# Fitting a minibinder to a transcription regulator

The starting design is an 80-residue minibinder that lays its third and fourth helices against the target, a transcription regulator.

Target: MNELNTLIANKILKEELTYRLRNKYSVTQFCKTVGITRGVFYRTYVDMPDMFCDVIQYNIRQHFRNHRNCDTEQIIFAFLEHIDQTRLFYTNIYHLVSKNKSRHICQEIRNTFFQELQKHLHSSKYSNVHIKSITSVLFSHVTDWLVHEREKNACDIYNEVRFMLAKKV

Starting binder: MSPEMRRAARRMKREVERMAAAARDPEVKAILRAIAGSVDPDGDGDLTPLWIVLFEDHYRLPEEDKRRIAPLLREVIEVN

On binder helix 3, W51, L54 and F55 surround target I8, with F55 also reaching target F30, V34 and I36. On helix 4, I69, L73 and I77 run along target L4, L7 and K11.

Nothing here is measured in a lab: every structure and outcome is computed. Each round mutates the parent, the best binder so far, and is judged against it.

## Helix 3

Do L54→K and E56→K together reduce the binder's predicted hold? Yes, and the parent stays. L54 touches target I8, while E56 touches target V40 and makes a backbone hydrogen bond with target R43. The variant cannot be placed reliably, so neither lysine can be singled out.

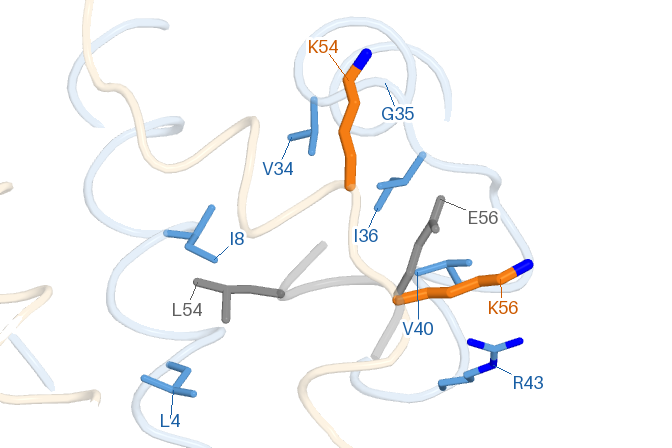
L54→K and E56→K on the parent's pose near target I8, V40 and R43, with old side chains gray, new ones orange and target residues blue. These views use one predicted model apiece and draw its polar contacts as dashes; the discussion ignores those that don't recur across predictions.

How would I52→R change engagement? It greatly strengthens predicted engagement, making a new parent. Isoleucine rests against target G35, whereas arginine hydrogen-bonds to its backbone, which a loop glycine probably leaves accessible. Binder L73 also gains contact with target L4.

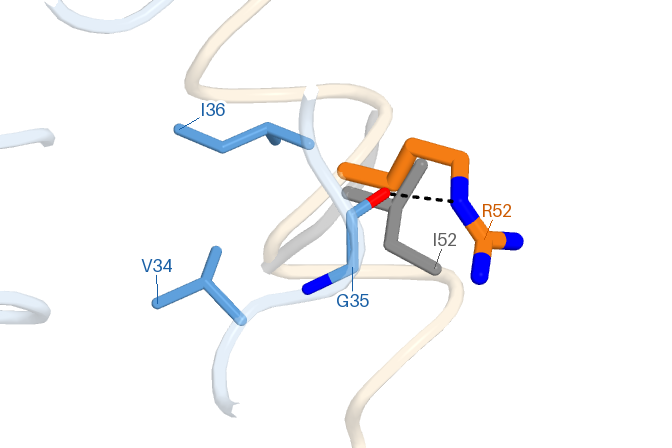
I52→R beside target V34, G35 and I36.

## Helix 4 and the target's amino terminus

Would you expect L73→V to loosen the hold? The modelled hold does loosen, so leucine stays. It spans target L4 and L7, while valine keeps only L4 and seems too short to bridge them.

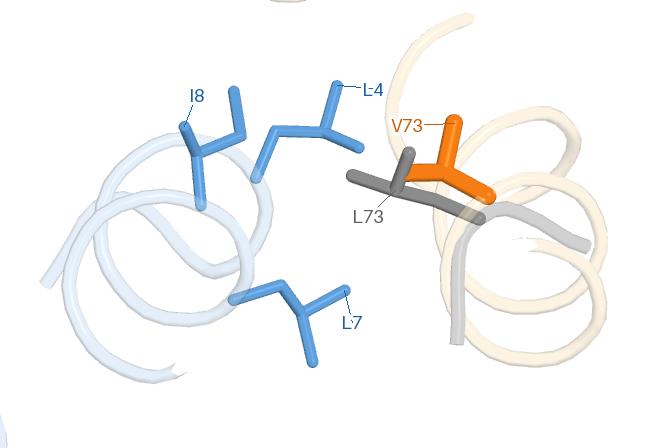
L73→V facing target L4, L7 and I8.

Can L73→V be beneficial when paired with E63→R? No, the pair is predicted to be detrimental and is dropped. Valine again loses target L7, and arginine gives up glutamate's glancing contact with target M1. The valine alone could account for the decline.

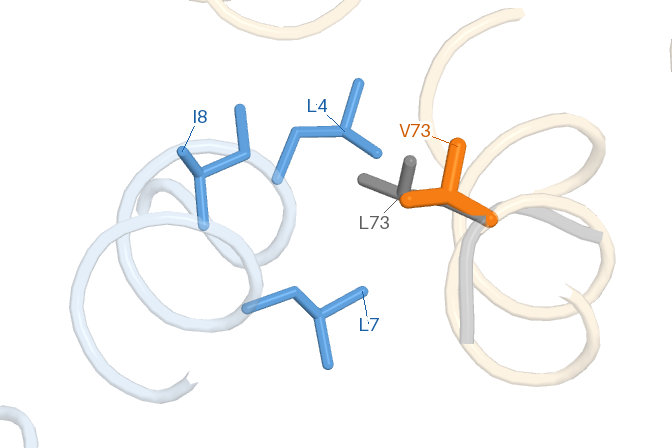
L73→V in the paired variant, near target L4, L7 and I8.

Which word fits K66→M: beneficial, detrimental or neutral? Detrimental, by prediction, so lysine remains. Both side chains lie against target L4, and the contacts do not explain the difference.

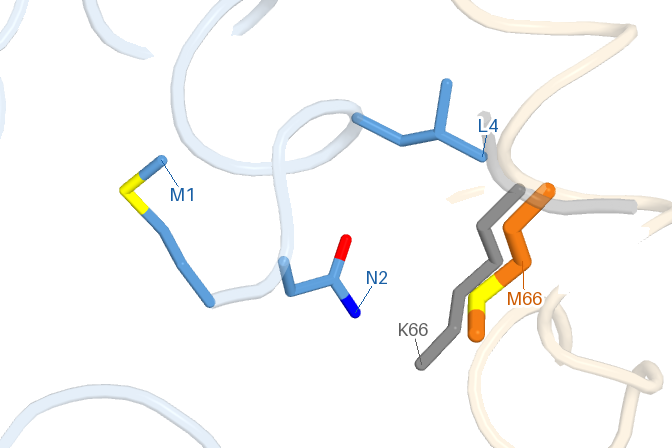
K66→M near target M1, N2 and L4.

Is the effect of E63→I on affinity positive, negative or null? The computed effect is about null, and the parent stands. Isoleucine settles against target M1, which glutamate only grazes, but a chain end may be too mobile to reward closer contact.

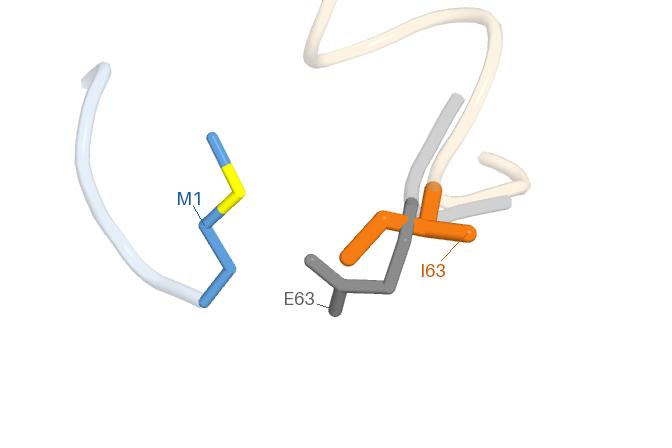
E63→I beside target M1.

## The hydrophobic centre

Do F55→I and I69→M weaken the binder's grip? Yes, the predicted grip falls sharply, and neither is kept. In the parent, F55 nestles among target N5, I8, F30, V34 and I36, and I69 meets target L4. The variant has no dependable placement. A short, branched isoleucine may fill that hollow poorly, though either mutation could be responsible.

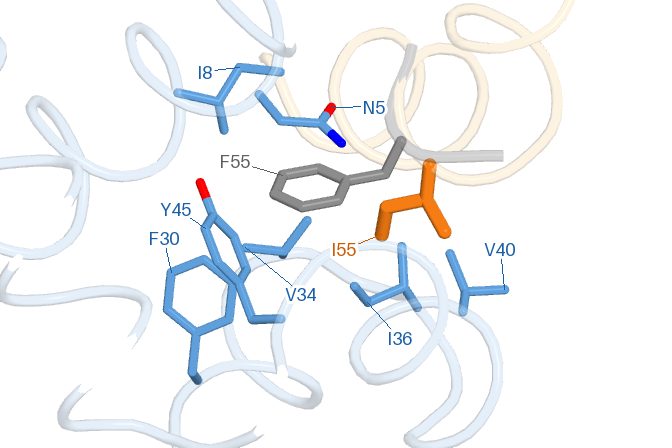
F55→I on the parent's pose, among target I8, F30, V34 and I36.

What do R10→E and F55→M do to engagement? They strengthen it in the prediction, and both enter the parent. Methionine keeps phenylalanine's target partners, perhaps fitting them better because it is flexible. Binder H58 gains target L4, and binder L73 gains target I8. Position 10, on helix 1, has no lasting target contact before or after, but the credit still belongs to the pair.

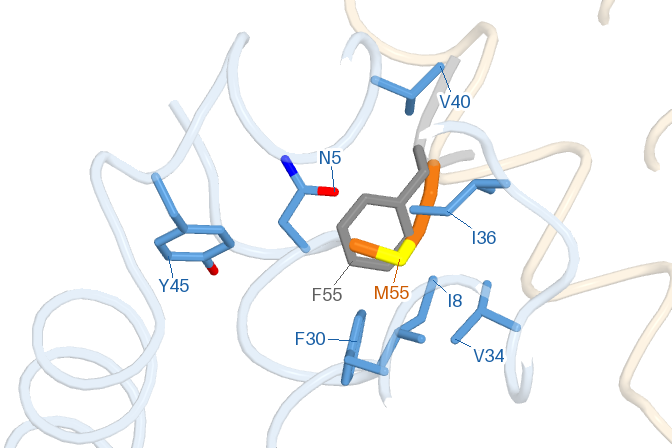
F55→M among target N5, I8, F30, V34 and I36.

Should I77→E slacken the hold? The modelled hold becomes far looser, so isoleucine stays. It covers target L7 and K11, whereas glutamate finds no stable partner, despite that lysine's opposite charge. Binder R52 also loses target G35. Position 77 apparently needs a nonpolar surface to meet the leucine and the lysine's carbon chain.

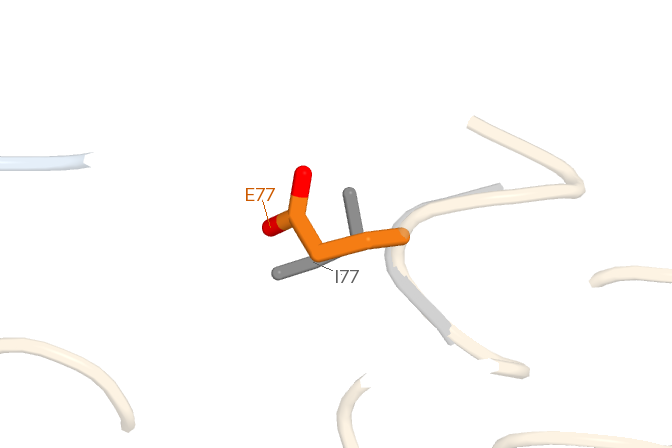
I77→E, with the parent laid onto the variant's pose.

Can W51→F be regarded as beneficial? Yes, predicted engagement improves, and the mutation is carried forward. In this parent, tryptophan touches only target I8, while phenylalanine reaches target K11 and I12 too, suggesting that the smaller ring seats more easily. Binder T48 gains target V34, although binder M55 loses target N5 and V34, and binder E56 loses target V40.

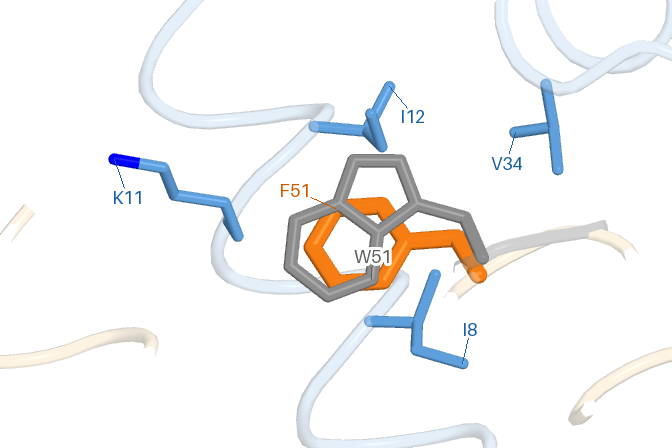
W51→F against target I8, K11, I12 and V34.

## The rim and its neighbours

Is Y59→H best called beneficial, detrimental or neutral? It is predicted to be roughly neutral, so tyrosine remains. Both rings lean on target R43, and histidine adds a hydrogen bond to it. That bond may merely replace one with water.

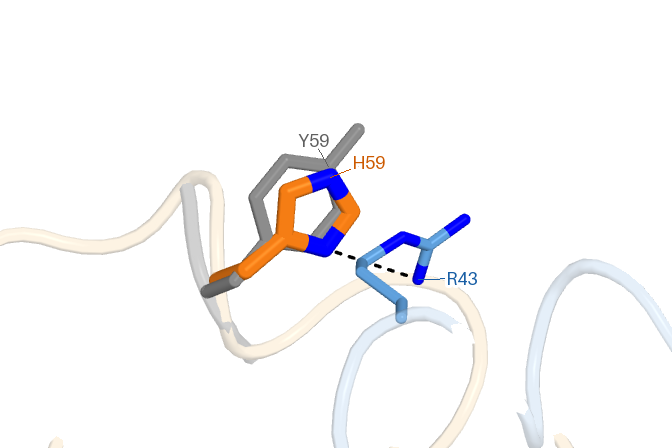
Y59→H beside target R43.

Do M55→R and E56→A have a positive, negative or null effect on affinity? The computed effect is negative, and the parent is retained. Arginine leaves methionine's target partners I8, F30 and I36 for I12. Alanine touches target V34, and the backbone bond to target R43 disappears as the binder shifts. A charge probably sits poorly in the oily hollow, though alanine's share is unknown.

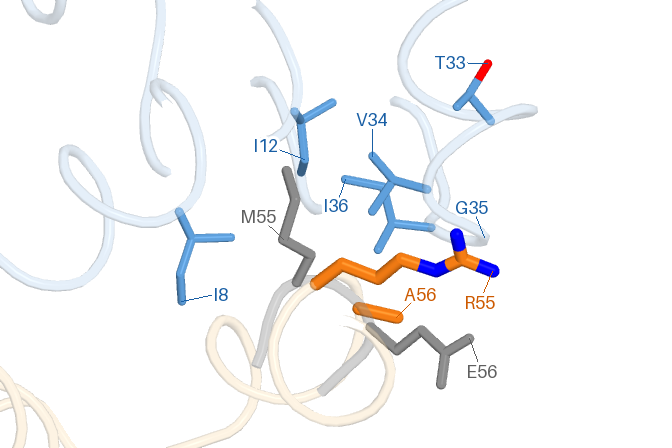
M55→R and E56→A near target I8, I12, V34 and I36, with the parent laid onto the variant's pose.

Do K66→Q and R74→L lessen the binder's hold? No, the predicted hold is about the same, and neither is adopted. Glutamine preserves the contact with target L4. Leucine keeps target L7 but sheds both a salt bridge to target E3 and a like-charge encounter with target R65, changes that may offset each other.

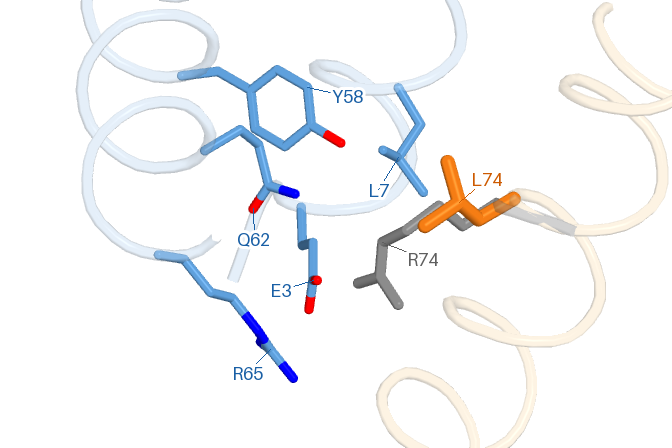
R74→L near target E3, L7 and R65.

How would R52→Y alter engagement? It greatly weakens modelled engagement, so arginine stays. Both residues rest against target G35 here, so the contacts leave the drop unexplained. Since arginine outperforms both isoleucine and tyrosine, its flexible, positively charged side chain may suit this loop's backbone oxygens.

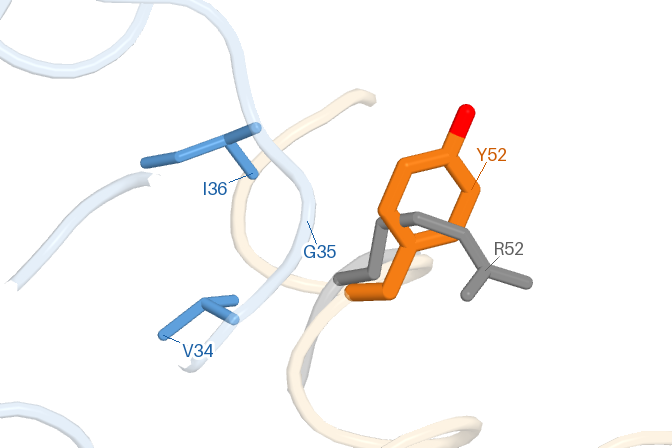
R52→Y beside target V34, G35 and I36.

Would you expect E56→F with N80→Q to loosen the hold? It loosens in the prediction, and both are set aside. Phenylalanine retains the backbone bond to target R43 and adds target I36 and V40. Glutamine, at the binder's tail, hydrogen-bonds to target K11, which asparagine only skims. However, binder L73 loses target L4, so these additions may come at the expense of helix 4's fit.

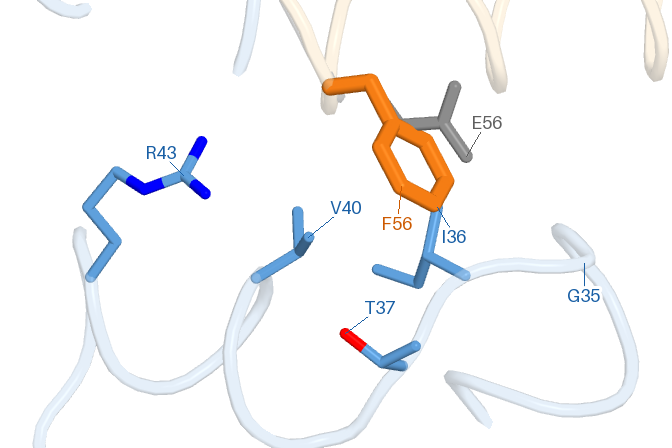
E56→F near target I36, V40 and R43.

Does T48→N count as beneficial? No, it is predicted to be inconsequential, and threonine stays. Asparagine trades contact with target V34 for a hydrogen bond to the backbone of target T33, apparently an even exchange.

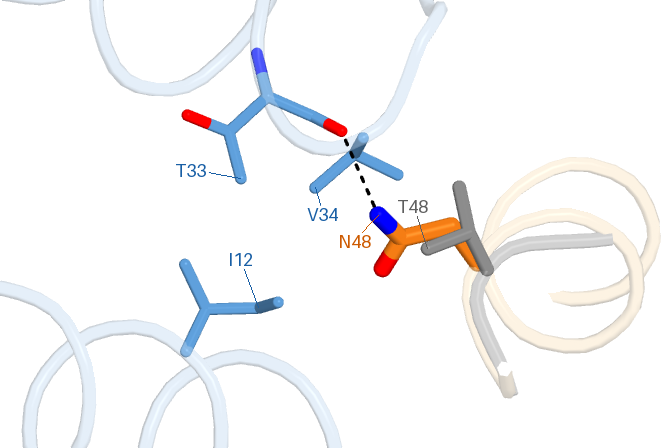
T48→N near target I12, T33 and V34.

## The whole interface

The best design carries R10→E, W51→F, I52→R and F55→M. Its interface is confidently modelled, and its predicted binding is far better than the starting design's.

Final binder: MSPEMRRAAERMKREVERMAAAARDPEVKAILRAIAGSVDPDGDGDLTPLFRVLMEDHYRLPEEDKRRIAPLLREVIEVN

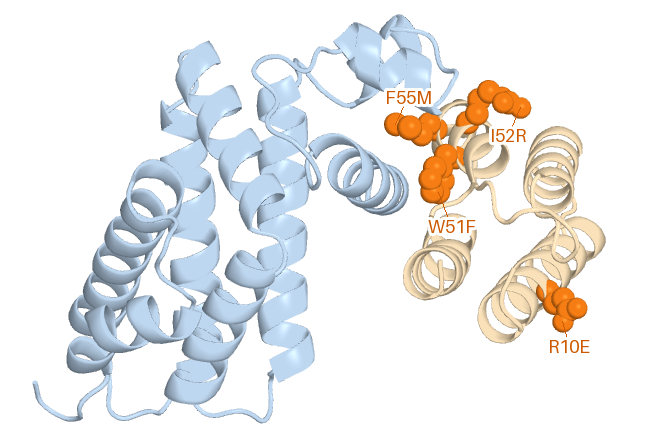
The final complex, with the target pale blue, the binder pale orange and side chains that differ from the start as orange spheres.

The predictions favor a snug hydrophobic centre with arginine beside it. On binder helix 3, that means phenylalanine at 51 against target I8, K11 and I12, arginine at 52 against target G35, and a long nonpolar side chain at 55 among target I8, F30 and I36. Methionine serves there, though it is tested only alongside R10→E. On helix 4, they favor leucine at 73 across target L4, L7 and I8, isoleucine at 77 over target L7 and K11, and lysine over methionine at 66.

They disfavor shortening binder residue 73, placing glutamate at 77 or tyrosine at 52 and, on the evidence of paired mutations only, putting isoleucine or arginine at 55 or replacing L54 or E56. New contacts at binder positions 48, 59 and 63 make little predicted difference, so preserving the central fit matters more than adding to the rim.